Student: The target is an HPt domain-containing protein from Microlunatus, possibly just one domain of it.

Target sequence: MSETESRSPESGPKEPISRLLATIAGQARRTNQVRIEQLRAALERAGEHGLDRAGWGVAERTAHQLAGSAGTFGFAGVSERARQLEHFFADTAGTTPDPERLTAARVALEEASAQLADDLQLDY

Starting binder, an 85-residue minibinder: SSRAIRRAIRPVVKEVYRAAKDLEEFIESSDSLDDLAKKELTSLVDAIREQVEYLEPYPSEESIRLLRELEELLIRAIEDWGGDD

Folding the sequences together gives this model.
Amino acid sequence: MSETESRSPESGPKEPISRLLATIAGQARRTNQVRIEQLRAALERAGEHGLDRAGWGVAERTAHQLAGSAGTFGFAGVSERARQLEHFFADTAGTTPDPERLTAARVALEEASAQLADDLQLDY
Amino acid sequence: SSRAIRRAIRPVVKEVYRAAKDLEEFIESSDSLDDLAKKELTSLVDAIREQVEYLEPYPSEESIRLLRELEELLIRAIEDWGGDD
Repeated sequence: MSETESRSPESGPKEPISRLLATIAGQARRTNQVRIEQLRAALERAGEHGLDRAGWGVAERTAHQLAGSAGTFGFAGVSERARQLEHFFADTAGTTPDPERLTAARVALEEASAQLADDLQLDY
Repeated sequence: SSRAIRRAIRPVVKEVYRAAKDLEEFIESSDSLDDLAKKELTSLVDAIREQVEYLEPYPSEESIRLLRELEELLIRAIEDWGGDD
């Protein structure tokens, strides 16, 4: 019937804007948890039998989205590690991963996962 | 409340709307965003526009400060989602 967002019972702007941003950040956090699971699966496949051409592209784009979303919503450490993953998938696409690079990518993923589970930004 | 603050809020509102339009144009032109990412950013733009409409009728130094934070968030989103590719 009426548009509910326009009927705030409180006068003044402070609390609605903080609550809105917190809601959006919470949604982004949940979406980024999904992205982390997708990247974990991609790294497992890359280590076992590789990905097809589409799979490498999807993983690279997923890491790109994770970096963007995490950076925008204040998870700078997650964003930095997502950039590392993006570069790994871009550099490795269509080849057999170097074992040391694959290990470094898995570490970056698990560090991002841990940081996203912790609401505090590491060091920033 | 004061006339000075009512006048001061107008250009800040305009800058937030400009930044929101810039982010929309980024979303439309980007080749690197999938549908989920476009929805995520569009939701942010829409939410910020709603907040501007909520804040504009209540001019205060705090409203102006909050509007500048919203502008900064929109500008940062373009940088973060654009990245270095």

Where do they meet?

Tutor: On a mostly helical face of the target, with a hydrophobic stretch at I17, L20 and I24 and a patch of small and polar residues from H64 to T72. The binder engages it with its second and third helices and a loop. Every structure here is computed, and each verdict on binding is a prediction from the modeled interface, not a measurement.

Student: What happens with G to S at position 82 and D to N at position 84? Binder G82 grazes target H64, while D84 has no stable partner.

Tutor: Predicted binding is essentially unchanged, so the parent sequence stays. The serine still grazes H64 and the asparagine finds no partner, suggesting that both sites are peripheral.

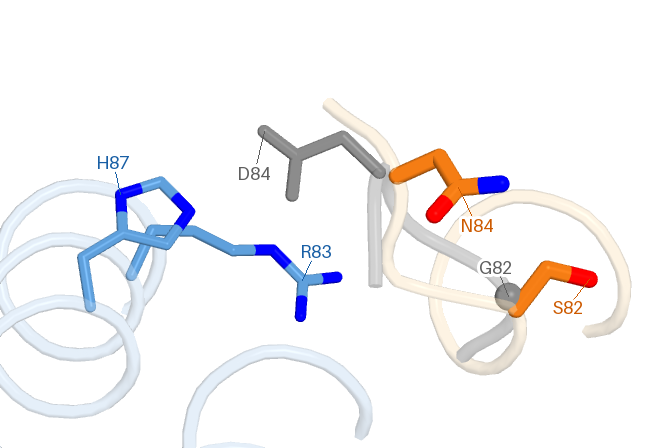
G to S at position 82 and D to N at position 84 near target R83 and H87, with old side chains gray, new ones orange and target residues blue. Throughout, dashed lines are the polar contacts of just the one model drawn; the description keeps to bonds found in a majority of the models.

Student: And Y to R at position 58 with L to K at position 73? The loop tyrosine has no lasting target contact, and the leucine, in helix 3, brushes target L21 and T72.

Tutor: This mutant is predicted to improve binding and becomes the parent sequence. Yet the arginine has no steady partner, the lysine only brushes T72, and binder Q51 leaves target L20. The contacts don't explain the gain.

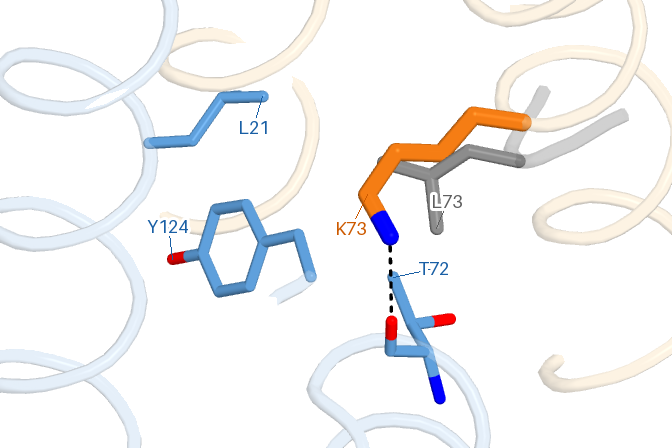
L to K at position 73, with target L21, T72 and Y124.

Student: Consider L to R at position 36, Q to P at position 51, L to A at position 66 and L to D at position 70. Binder L36 rests on target T31. Q51 and L66 lie against target I17, Q51 also hydrogen-bonding to its backbone, and L70 skims it.

Tutor: Predicted affinity is far lower, with no reliable binding arrangement. Proline may disrupt helix 2, and losing the leucines removes hydrophobic surface, but the causes can't be separated.

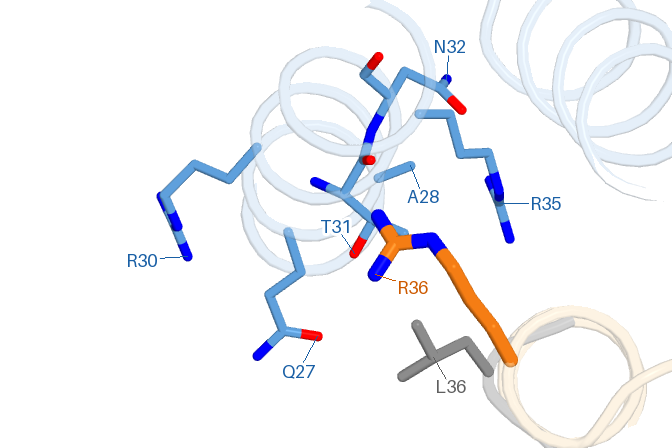
L to R at position 36, overlaid on the parent pose near target T31 and R35.

Student: What about D to L at position 80 and W to A at position 81? Both helix 3 residues touch target G68 and hydrogen-bond to T72. The aspartate also meets target G71 and R83, and the tryptophan H64, Q65 and S69.

Tutor: The predicted effect is strongly negative, and the binder has no dependable placement. Glycine leaves room for a broad ring against the target helix, which alanine probably can't fill. Leucine also lacks aspartate's side-chain hydrogen bonding, so either substitution could contribute.

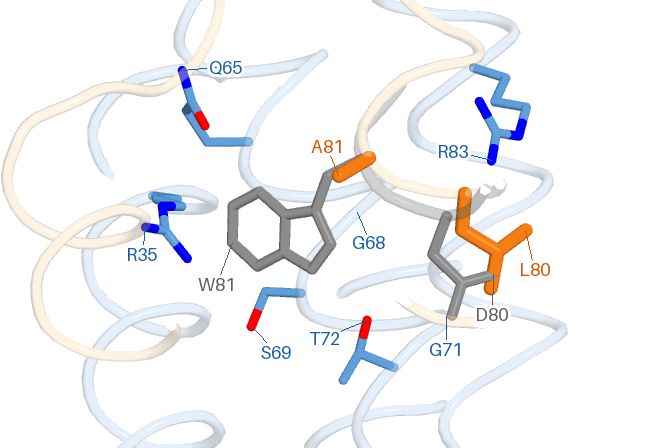
D to L at position 80 and W to A at position 81, overlaid on the parent pose near target G68, G71 and T72.

Student: In helix 2, take E to Q at position 50 and Y to K at position 54. The glutamate grazes target L20, and the tyrosine sits on target P13.

Tutor: The pair is predicted to impair binding severely, leaving the complex uncertain. Aromatic rings stack well on proline, so losing the tyrosine may matter, though it isn't changed alone.

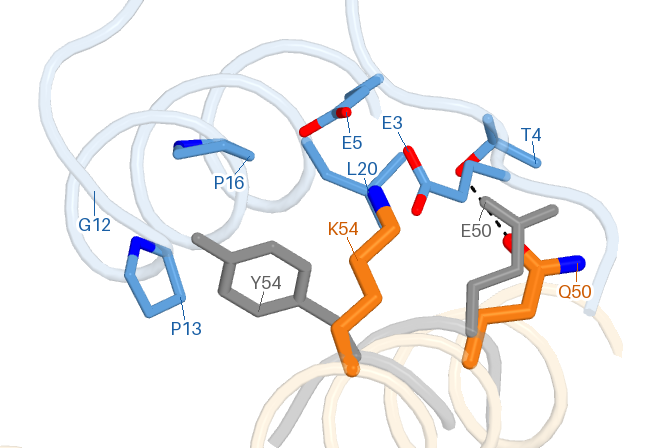
E to Q at position 50 and Y to K at position 54, with target P13, P16 and L20.

Student: Suppose we make D to S at position 31, S to T at position 32, L to I at position 33 and A to F at position 77. Binder D31 has no steady contact, S32 hydrogen-bonds with target H64 and Q65, L33 brushes Q65, and A77 brushes target T72.

Tutor: That is computed to be highly unfavorable. The binder sits differently, with the phenylalanine against target I24, Q27 and F73 and the substituted loop residues disengaged. The ring may be too bulky for the original fit, or the loop may have lost its hold.

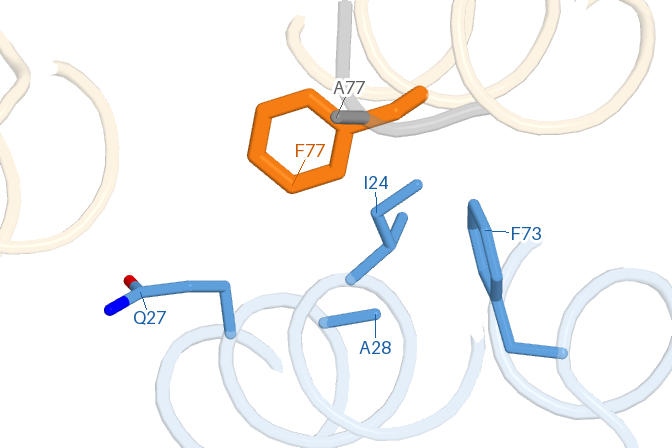
A to F at position 77, with the old binder overlaid on the new pose near target I24, Q27 and F73.

Student: How about Q to V at position 51 and R to L at position 76? The glutamine contacts target I17 and hydrogen-bonds to its backbone; the arginine currently has no firm partner.

Tutor: Predicted affinity is about the same, and the parent sequence stands. Valine keeps the I17 contact, leucine finds no partner, and binder A47 and L55 gain contacts with target I24 and I17. The hydrogen bond seems dispensable.

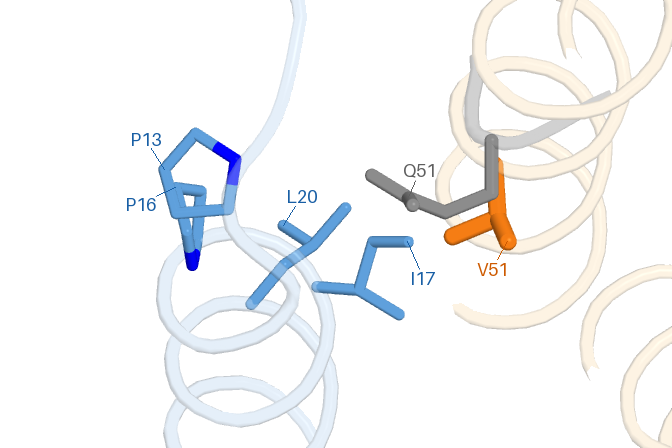
Q to V at position 51, with target P16, I17 and L20.

Student: And E to K at position 40 with Y to D at position 54? The glutamate, in helix 2, touches target A28, forms a salt bridge with R35 and hydrogen-bonds to S69. The tyrosine lies on target P13.

Tutor: Predicted binding is sharply reduced, and no trustworthy complex emerges. Lysine would plausibly repel R35. This mutant also trades the tyrosine for a charged residue again, so either site may be responsible.

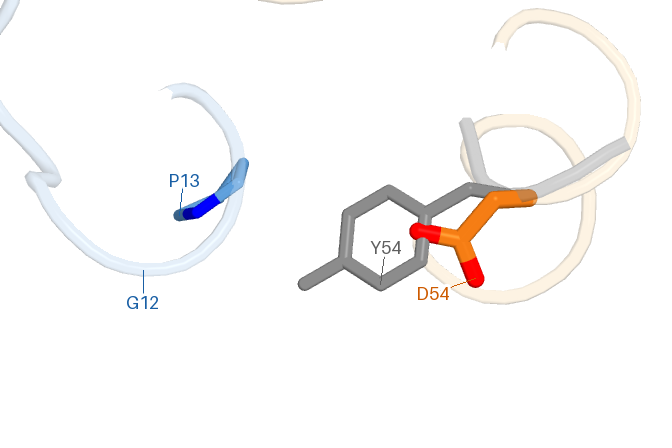
Y to D at position 54, overlaid on the parent pose beside target G12 and P13.

Student: What of A to E at position 4 and S to R at position 32? The alanine, in helix 1, has no steady contact. The loop serine hydrogen-bonds to target H64 and, through a backbone bond, Q65.

Tutor: Predicted affinity is higher, and both enter the parent sequence. The arginine lies against H64, keeps the Q65 bond and forms salt bridges with target E60 and E86. Its reach and charge probably explain the gain, since the new glutamate has no partner. Binder Y54 leaves target P13, so that contact seems nonessential.

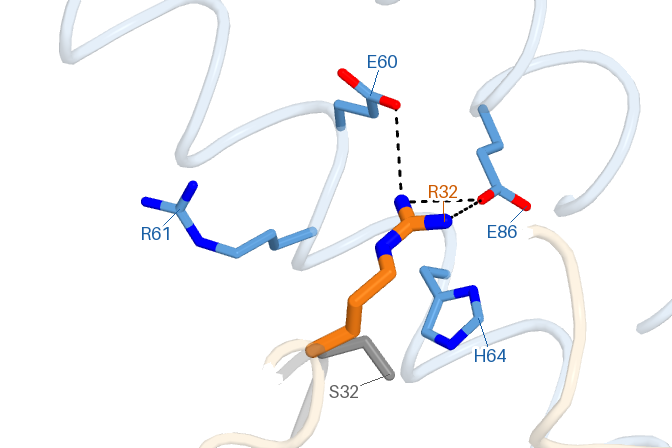
S to R at position 32, with target E60, H64 and E86.

Student: Take D to E at position 34, R to K at position 58, L to Q at position 70 and G to L at position 83. Binder D34 rests on target Q65, and R58 has no stable partner. L70 skims target L21, and G83 skims target H64 and R83.

Tutor: The predicted effect is heavily negative, with no credible docking. Glutamine might weaken hydrophobic packing, or the larger loop residues might crowd the interface, but none is isolated.

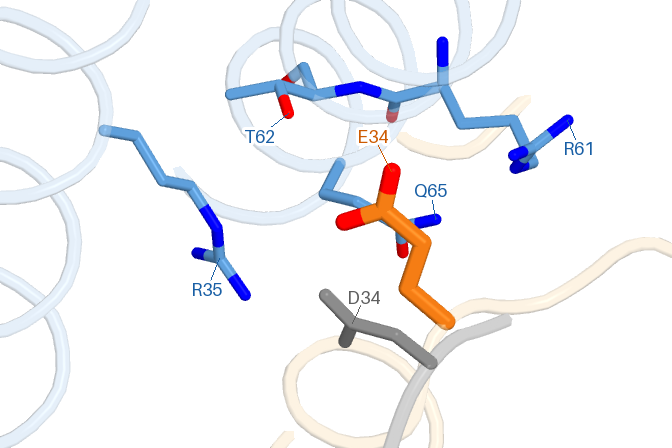
D to E at position 34, overlaid on the parent pose near target R61 and Q65.

Student: What follows from A to G at position 47 and Q to G at position 51? The alanine grazes target I24, and the glutamine lies against target I17.

Tutor: The predicted effect is neutral, so neither is kept. The glycines only brush target I17, L20 and I24, while binder A37, E40 and Y54 gain contacts with target Q65, F73 and P13, perhaps compensating.

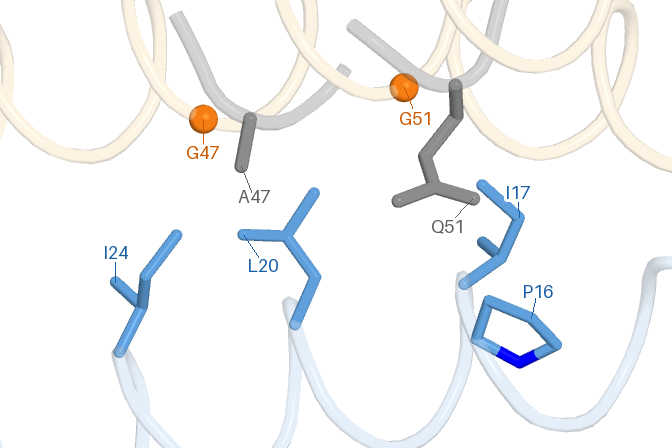
A to G at position 47 and Q to G at position 51, with target I17, L20 and I24.

Student: Consider A to G at position 37, S to T at position 43, D to S at position 80 and G to A at position 82. Binder A37 brushes target R35 and Q65, S43 touches target I24, and G82 grazes target H64. D80 sits on target G68 and G71, hydrogen-bonding with T72 and R83.

Tutor: This is computed to be favorable, and all four join the parent sequence. The serine hydrogen-bonds to the backbone of G71 and T72. Positions 37 and 43 keep their partners, and 82 loses its own. Binder R76 now meets target G71 and T72, and K73 meets target Y124. A smaller residue at 80 may let helix 3 settle closer, though credit belongs to the group.

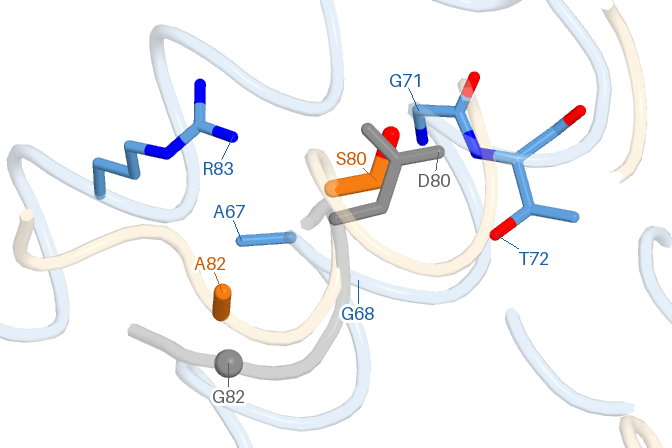
D to S at position 80 and G to A at position 82, with target G68, G71 and T72.

Student: And D to E at position 34 with Q to K at position 51? The aspartate touches target Q65, with a backbone hydrogen bond, and the glutamine touches target I17.

Tutor: Predicted binding is greatly reduced. The glutamate gains a salt bridge with target R61 and the lysine still meets I17, but the binder shifts and its K73 leaves target Y124. Both mutants with glutamate at 34 fare badly, hinting that the extra length displaces the loop, though each carries other substitutions.

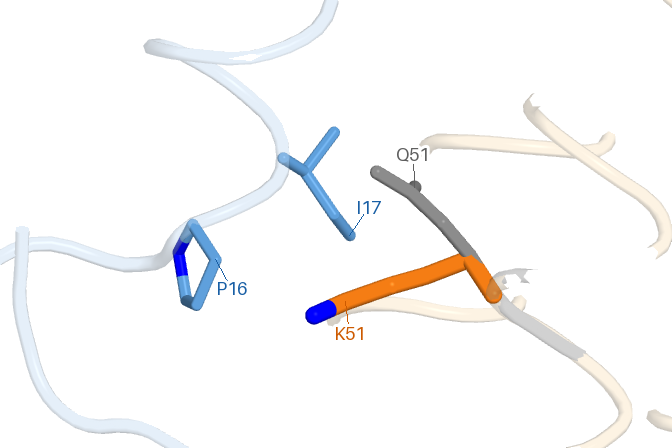
Q to K at position 51, with the old binder overlaid on the new pose near target P16 and I17.

Student: How does R to H at position 32 fare with D to F at position 84? The arginine contacts target H64, Q65 and E86, and the aspartate skims target H87.

Tutor: Predicted affinity is lower. Histidine keeps the H64 contact but loses the Q65 backbone bond and the E86 salt bridge, and phenylalanine merely skims target R83. A shorter, mostly neutral side chain probably suits this acidic spot less well.

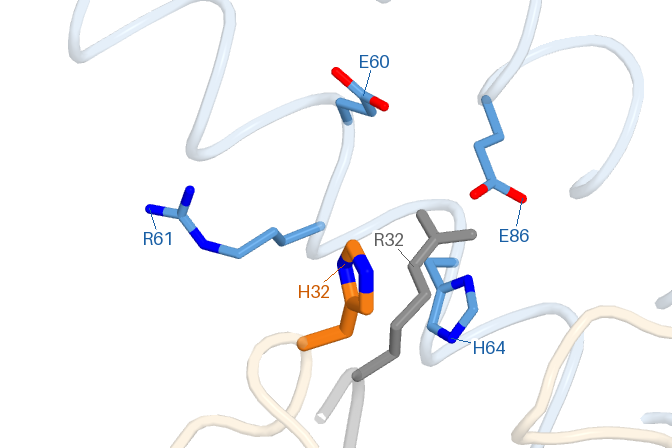
R to H at position 32, with target E60, H64 and E86.

Student: What about R to E at position 6 and S to R at position 80? The helix 1 arginine has no lasting contact. The serine sits on target G68 and G71, hydrogen-bonding to the backbone of G71 and T72.

Tutor: These are predicted to impair binding. The new arginine still covers both glycines but lacks those hydrogen bonds, and binder K73 and A77 leave target L21 and T72. Position 6 still has no partner, but could act indirectly.

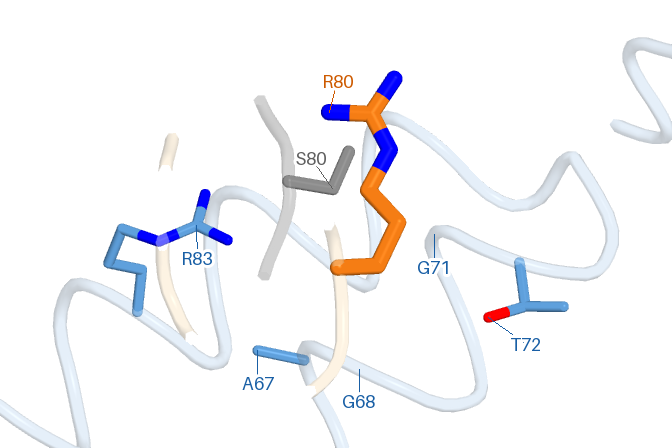
S to R at position 80, with target G68, G71 and T72.

Student: And Q to G at position 51 with S to R at position 80, where the glutamine touches target I17 and the serine bonds to the backbone of target G71 and T72?

Tutor: Predicted binding is about unchanged, so the parent sequence stays. The glycine grazes target I17 and L20. The arginine again lacks the serine's bonds, while binder R32 gains a hydrogen bond to target H64. Arginine at 80 thus seems tolerable in some combinations, and the previous loss can't be pinned on it alone.

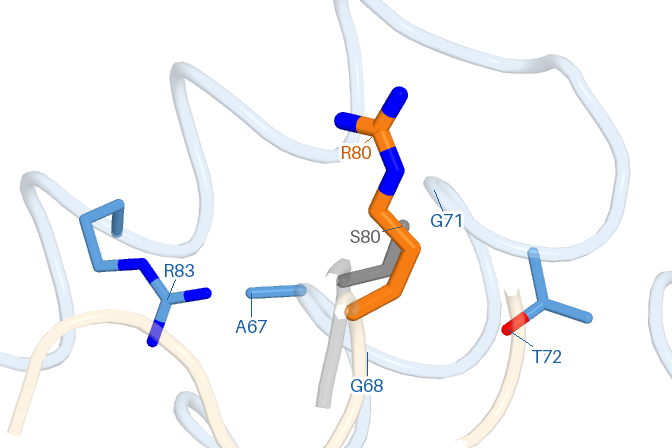
S to R at position 80, from the mutant with glycine at 51, beside target G68, G71 and T72.

Student: Which design is best overall?

Tutor: The current parent sequence, with a confidently modeled interface and predicted binding far above the start. It carries binder E4, R32, G37, T43, R58, K73, S80 and A82.

Its sequence: SSREIRRAIRPVVKEVYRAAKDLEEFIESSDRLDDLGKKELTTLVDAIREQVEYLEPRPSEESIRLLRELEEKLIRAIESWAGDD

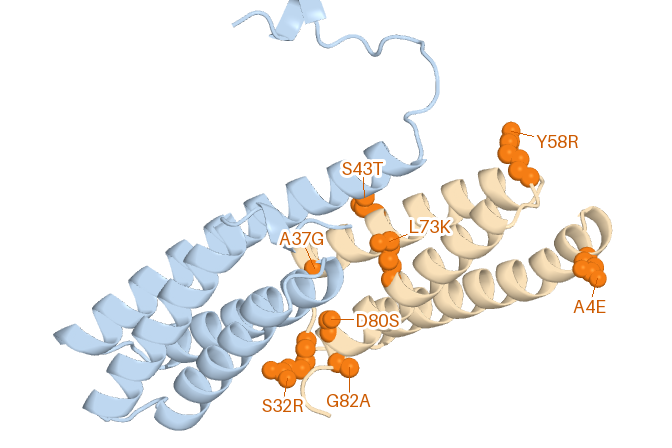
The whole final complex, with the target pale blue, the binder pale orange and side chains that differ from the start as orange spheres.

Student: So what does this target want from a binder?

Tutor: The predictions favor tryptophan at 81, lying over target Q65, G68 and S69 and hydrogen-bonding to T72, beside a small polar residue at 80. In the loop, they favor arginine at 32 reaching target E86 and aspartate at 34 against Q65. Helix 2 offers glutamate at 40 to target S69, leucine at 44 to target F73 and Y124, and tyrosine at 54 to target I17. Binder K73, R76 and A77 extend the contact along helix 3, while position 51 tolerates valine or glycine.

The predictions disfavor mutants that remove the tryptophan, put charge at 40's opposite sign or at 54, lengthen 34, add bulk at 77, or combine proline in helix 2 with lost leucines. Each warning comes from substitutions made together, so the individual culprits remain inferences.